# A nanobody against Gar1

The surface this nanobody covered in the models was mostly a stretch of beta strands and their adjoining loops, with aromatic and aliphatic side chains lying among polar and charged ones. It belonged to Gar1, an H/ACA RNA-protein complex protein from the DPANN group of archaea. Every structure and binding effect here was computed, and none was measured.

The target sequence: MKKLGVVKSINEGKLVLKTEKLVKIGAKIYDEEGAFVGTVIDYFGPTMGPYLLISPKKAPEPFYGKDLYG

The starting nanobody: QVQLVESGGGLVQPGGSLRLSCAASGFTLSDYSMGWFRQDPGKEREFVAALNRLINFAAYADSVKGRFTISRDNAKNTLYLQMNNPKPEDTAVYYCARRDPSARGDTVESYDYWGQGTQVTVSS

Predicted starting complex, target first:
Amino acid sequence: MKKLGVVKSINEGKLVLKTEKLVKIGAKIYDEEGAFVGTVIDYFGPTMGPYLLISPKKAPEPFYGKDLYG
Amino acid sequence: QVQLVESGGGLVQPGGSLRLSCAASGFTLSDYSMGWFRQDPGKEREFVAALNRLINFAAYADSVKGRFTISRDNAKNTLYLQMNNPKPEDTAVYYCARRDPSARGDTVESYDYWGQGTQVTVSS
């Protein structure tokens, strides 16, 4: 798995991940230990350095500031 | 009929401020992701800022981050772009736009309705 970026914000129960890599809607996202976190439901922002919107399968608060992987 | 009408453009000094407005009609603004784009003469429209409807989160082009703020007033059905500390390179026609609900990303192709634009000129 490769590092996608860092969780910059938690909004409406969703993780906002700043990234340099495009991933498809529905892509599975993992933490640094390889555990499943959730799936990508949108991307937005500038074409260089977009944000991924991730719907988590567990409580989102611990992920603030953490690296996520895909 | 969906309409977007920009206003508030004009001449501004470097280091000053200007607030652009985008009055929306024919739809509820808060139900859609909204964006501001800009265009220099002879160039393609470029992304400036967007407000994502799902999470009410603002994203900015690197060139304006920290200086511009996108916001909305749901009671007035109006989107704003607050331009602080403008620079000569911010001179452009600014467009308000509504993102297609089925689209993803913030490219020109992601947006289905556009305003007519408002000119902002930052003196050099």

Numbering ran sequentially along each chain, without an antibody scheme. At the outset, the binder's CDR2 lay over the target's Phe44, Tyr51 and Leu53, while CDR3 met Asp42 and the backbone of Tyr43 and Gly45. Each candidate carried one substitution and was compared with the baseline, the best design up to that point.

## CDR1 and the target's Asp42

We began with asparagine in place of the binder's Ser33, and this candidate was predicted to bind more strongly than the starting design. Serine had made no lasting contact, whereas the longer asparagine just reached the target's Asp42. Meanwhile the binder's Leu54 lost touch with the target's Leu53. An amide could suit an acidic neighbour, though so faint a contact was a thin explanation. Asn33 entered the baseline.

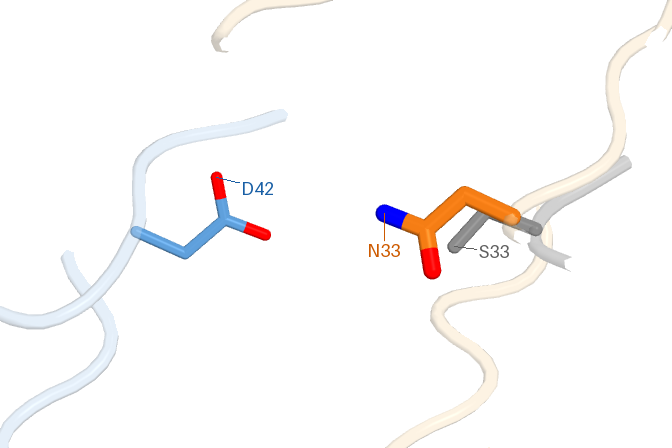
Asparagine in place of Ser33 beside the target's Asp42, with the old side chain gray, the new one orange and target residues blue. Throughout, dashed lines are the polar contacts of just the one model drawn; the text goes by what most predictions agree on, which may be fewer bonds.

## CDR2 across the strands

With glutamate in place of the binder's Phe57, predicted affinity fell. The ring had rested against the target's Ser9, Asn11, Val16, Phe44 and Tyr51. Glutamate hydrogen-bonded to Ser9 and Asn11 and kept Val16, and the binder's Leu54 regained its contact, but position 57 no longer met Phe44 or Tyr51. The new bonds apparently could not pay for that aromatic packing.

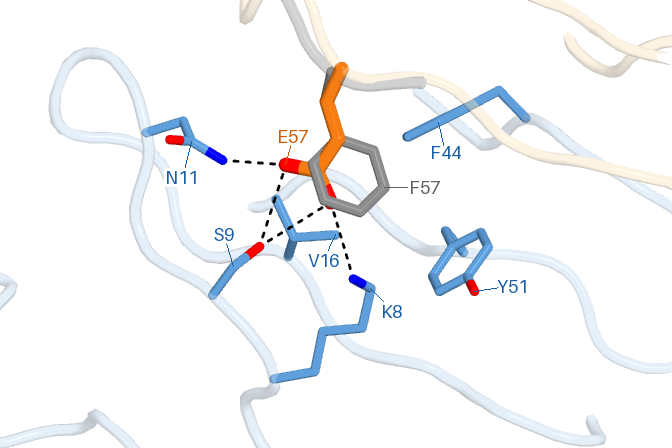
Glutamate in place of Phe57, with the target's Ser9, Asn11, Val16, Phe44 and Tyr51.

When we put lysine in place of the binder's Ala59, modelled binding went down sharply. Alanine's methyl group had nestled against the target's Phe44 and Tyr51. The lysine candidate could not be placed reliably, so its contacts were unknown, but a long, charged chain probably fitted poorly in that space.

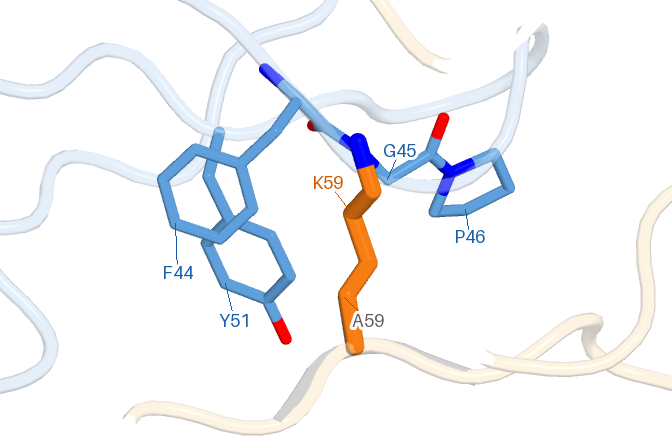
Lysine in place of Ala59, laid onto the earlier pose near the target's Phe44, Gly45, Pro46 and Tyr51.

As for leucine in place of the binder's Ile55, predicted binding got much worse. Isoleucine had touched the target's Asn11, Lys14, Phe44 and Leu53, while leucine held no steady contact. The binder's Asn52 also lost its hydrogen bond to Asp42, and its Leu54 now met the target's Glu12. Since these side chains are isomers, the position of the branch seemed to matter.

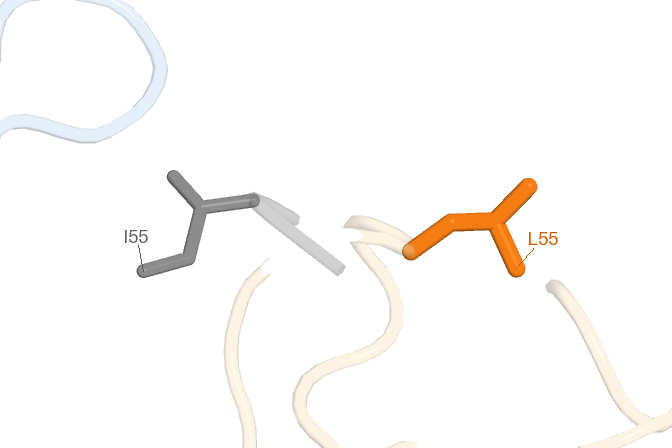
Leucine in place of Ile55, with the old binder laid onto the new pose and no target residue near enough to draw.

After phenylalanine in place of Ile55, the model's estimate of binding moved far downward. No trustworthy pose emerged to compare with isoleucine's contacts. Together with leucine, this suggested that the site needed a particular shape as well as hydrophobicity, and Ile55 stayed.

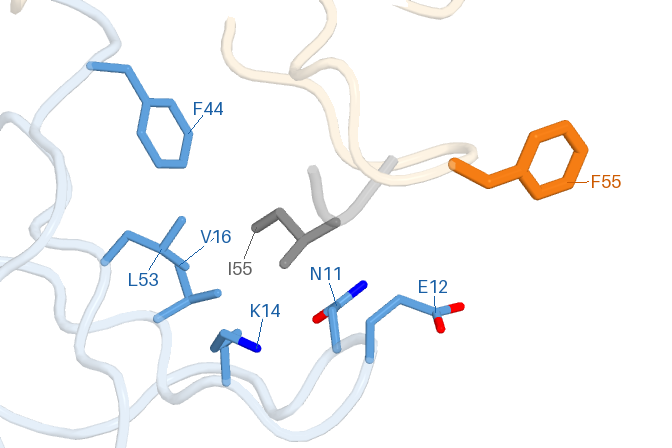
Phenylalanine in place of Ile55, laid onto the earlier pose among the target's Asn11, Lys14, Phe44 and Leu53.

## Around the target's Asp42 and Tyr43

The candidate with alanine in place of the binder's Asn33 was expected to bind more weakly than the baseline. The light touch on the target's Asp42 disappeared. Alanine, like the original serine, was presumably too short to reach it.

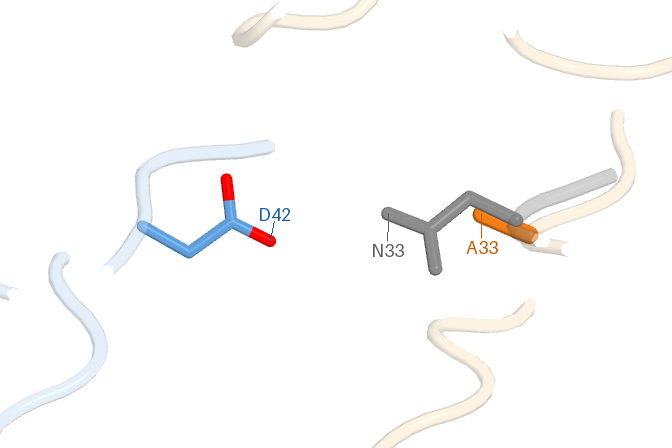
Alanine in place of Asn33, near the target's Asp42.

With tyrosine in place of Gly105 in CDR3, computed affinity fell steeply. Glycine had shared a backbone-to-backbone hydrogen bond with the target's Tyr43. Tyrosine gave that up and lay against Leu22 and Thr47, and the binder's Arg104 lost its salt bridge to Asp42. Gains elsewhere, including a hydrogen bond from Asn33 to Asp42, did not compensate. Having no side chain likely let glycine bring the two backbones together.

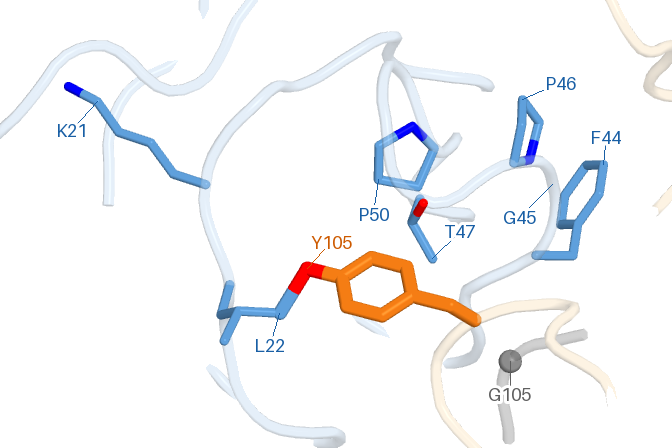
Tyrosine in place of Gly105, with the target's Leu22, Phe44, Gly45, Pro46 and Thr47.

When we put histidine in place of Asn52 in CDR2, predicted binding went up. Both residues hydrogen-bonded to the target's Asp42 and touched Phe44, so the contacts alone did not explain the gain. Perhaps the imidazole ring made a better neighbour for an aromatic while still donating a hydrogen bond. His52 joined Asn33 in the baseline.

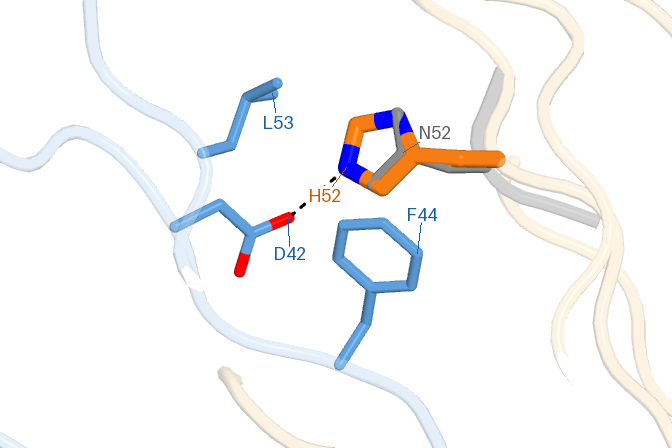
Histidine in place of Asn52, with the target's Asp42, Phe44 and Leu53.

## CDR3 beside the target's Gly45 loop

Turning to serine in place of the binder's Thr107, modelled binding stayed about where it was. Neither residue engaged the target steadily, so losing a methyl group seemed to matter little. The baseline kept threonine.

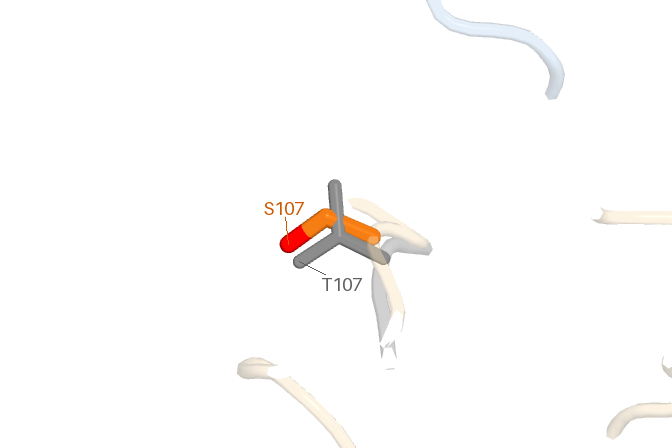
Serine in place of Thr107, with no target residue near enough to draw.

After asparagine in place of the binder's Asp106, predicted binding moved well below the baseline. Aspartate had lain against the target's Phe44 and Gly45, hydrogen-bonding to the Gly45 backbone. Asparagine kept that bond, added one to the Pro46 backbone and leaned on Tyr43 and Phe44.

Other binder residues shifted too. Arg99 lost its bond to the target's Tyr43 backbone, Arg104 left Ile25 while gaining a backbone bond to Tyr43, and Ile55 exchanged Phe44 for Glu12. Removing the charge may have unsettled the wider arrangement.

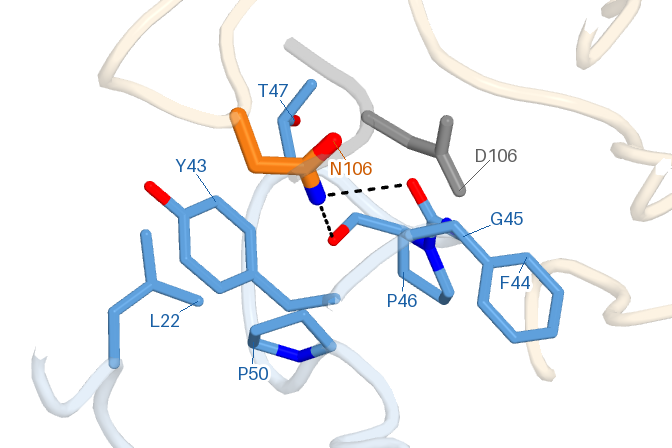
Asparagine in place of Asp106, with the old binder laid onto the new pose beside the target's Tyr43, Phe44, Gly45 and Pro46.

## CDR2 and its surroundings

The candidate with aspartate in place of the binder's Phe57 was expected to bind far more weakly than the baseline. Of the ring's partners on the target, only Asn11 remained, now with a hydrogen bond. The binder's Ile55 lost its own backbone bond to Asn11, although Leu54 regained the target's Leu53. Shorter than glutamate, aspartate seemed even less able to cover this patch.

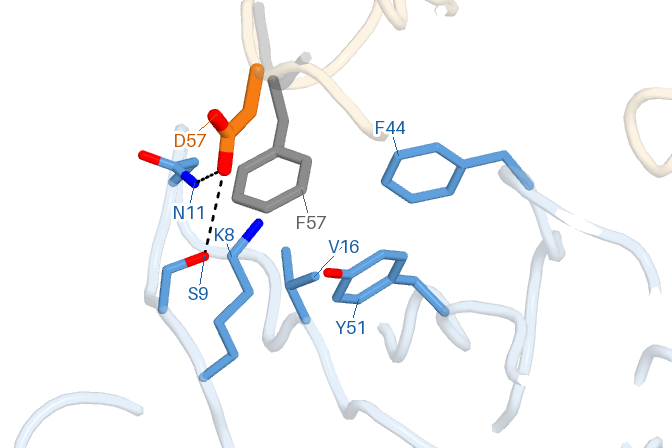
Aspartate in place of Phe57, with the target's Ser9, Asn11, Val16, Phe44 and Tyr51.

With tryptophan in place of the binder's Arg53, predicted affinity rose. Neither side chain made a persistent contact with the target, which left the gain unexplained, though an indirect effect on the shape of CDR2 was possible. Trp53 was carried forward with Asn33 and His52.

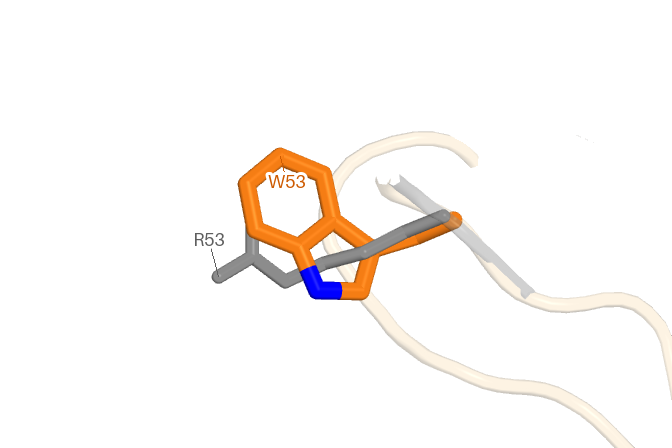
Tryptophan in place of Arg53, with no target residue near enough to draw.

When we put lysine in place of the binder's Phe57, computed binding dropped a long way. Lysine lost the target's Ser9 but still reached Val16, Phe44 and Tyr51, and the binder's His52 picked up Leu53. Reaching these neighbours was apparently not enough: a flexible, charged chain likely covered them less well than a flat ring.

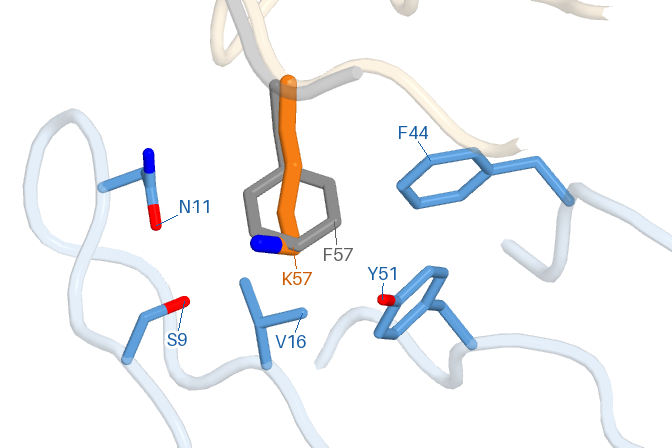
Lysine in place of Phe57, with the target's Ser9, Val16, Phe44 and Tyr51.

## The target's Phe44 and its neighbours

As for serine in place of the binder's Asp106, predicted binding got worse. Serine still touched the target's Phe44 and Gly45, but traded the hydrogen bond to the Gly45 backbone for bonds to Pro46 and Thr47. The binder's Arg104 lost its packing against Tyr43, while His52 gained Leu53. Both neutral replacements had found hydrogen bonds and still fallen short, suggesting that the carboxylate itself mattered.

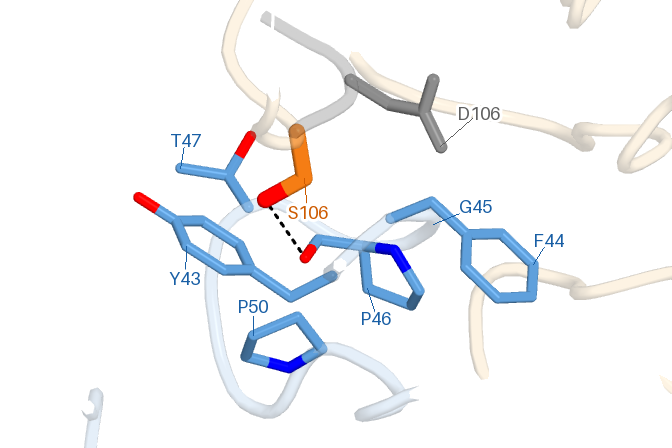
Serine in place of Asp106, with the target's Phe44, Gly45, Pro46 and Thr47.

After asparagine in place of the binder's His52, the model's estimate of binding moved downward. Histidine had hydrogen-bonded to the target's Asp42 and rested on Phe44, whereas the restored asparagine only grazed these and Leu53. The preference for histidine thus held with Trp53 present.

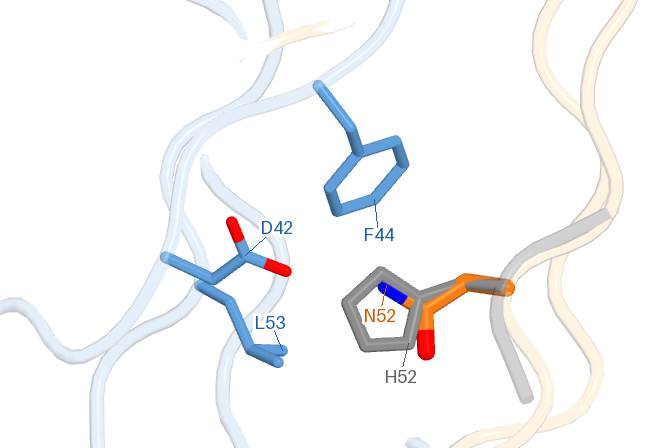
Asparagine in place of His52, with the target's Asp42, Phe44 and Leu53.

The candidate with valine in place of the binder's Phe57 was predicted to bind much more weakly than the baseline. Valine met the target's Asn11 and Phe44 but gave up Ser9, Val16 and Tyr51, and the binder's Ile55 lost its backbone bond to Asn11. Though hydrophobic, valine was probably too small to span the patch.

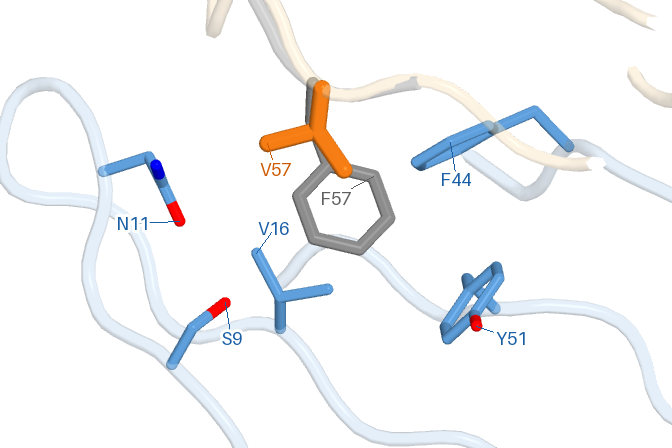
Valine in place of Phe57, with the target's Ser9, Asn11, Val16, Phe44 and Tyr51.

With serine in place of Phe57, modelled affinity fell sharply. Where the ring had stretched from the target's Ser9 to Tyr51, serine merely brushed Asn11 and Phe44, presumably leaving the hydrophobic surface largely uncovered.

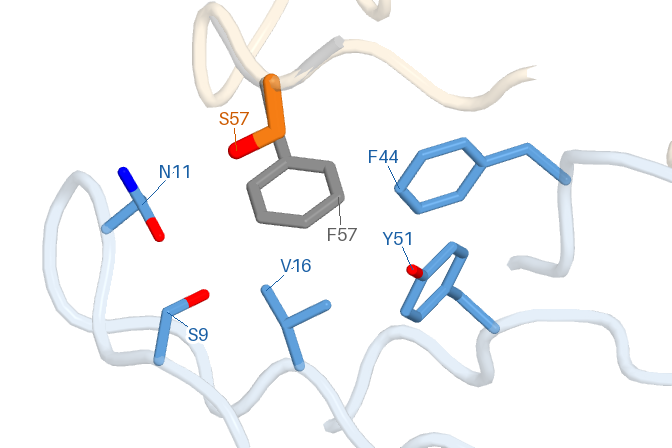
Serine in place of Phe57, with the target's Ser9, Asn11, Val16, Phe44 and Tyr51.

## What this surface asked of a binder

The best design combined Asn33, His52 and Trp53. It was predicted to bind far better than the starting nanobody, and its interface was modelled with confidence.

Its sequence: QVQLVESGGGLVQPGGSLRLSCAASGFTLSDYNMGWFRQDPGKEREFVAALHWLINFAAYADSVKGRFTISRDNAKNTLYLQMNNPKPEDTAVYYCARRDPSARGDTVESYDYWGQGTQVTVSS

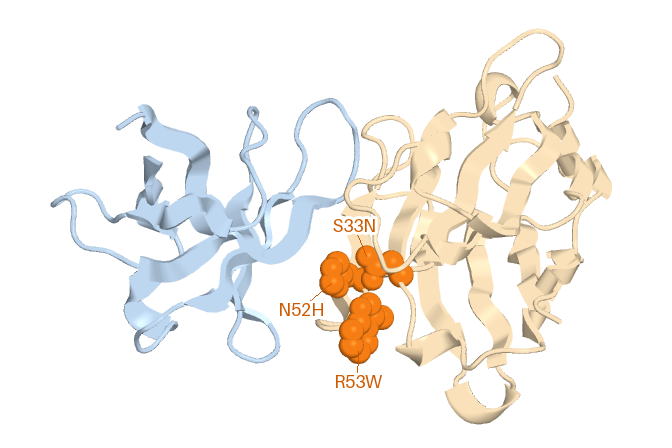
The final complex, with the target pale blue, the binder pale orange and the side chains changed from the start as orange spheres.

The predictions favored close hydrophobic cover of the target's Phe44 and its neighbours. That meant the binder's aromatic Phe57 across Val16, Phe44 and Tyr51, a small Ala59 alongside, and beta-branched Ile55 against Phe44 and Leu53. Framework Phe47, never varied, lay against the target's Gly45 and Pro46.

Around the target's Asp42, they favored histidine at binder position 52 and asparagine at 33, alongside salt bridges from the untested Arg99 and Arg104. Along the target's Tyr43 to Gly45 backbone, they favored glycine at binder position 105 and aspartate at 106. Tryptophan was preferred at 53 for no visible reason, while 107 accepted threonine or serine.

The changes to avoid, by these predictions, were charged or small residues at 57, leucine or phenylalanine at 55, long or bulky side chains at 59 and 105, and neutral replacements at 106, even when they offered new hydrogen bonds.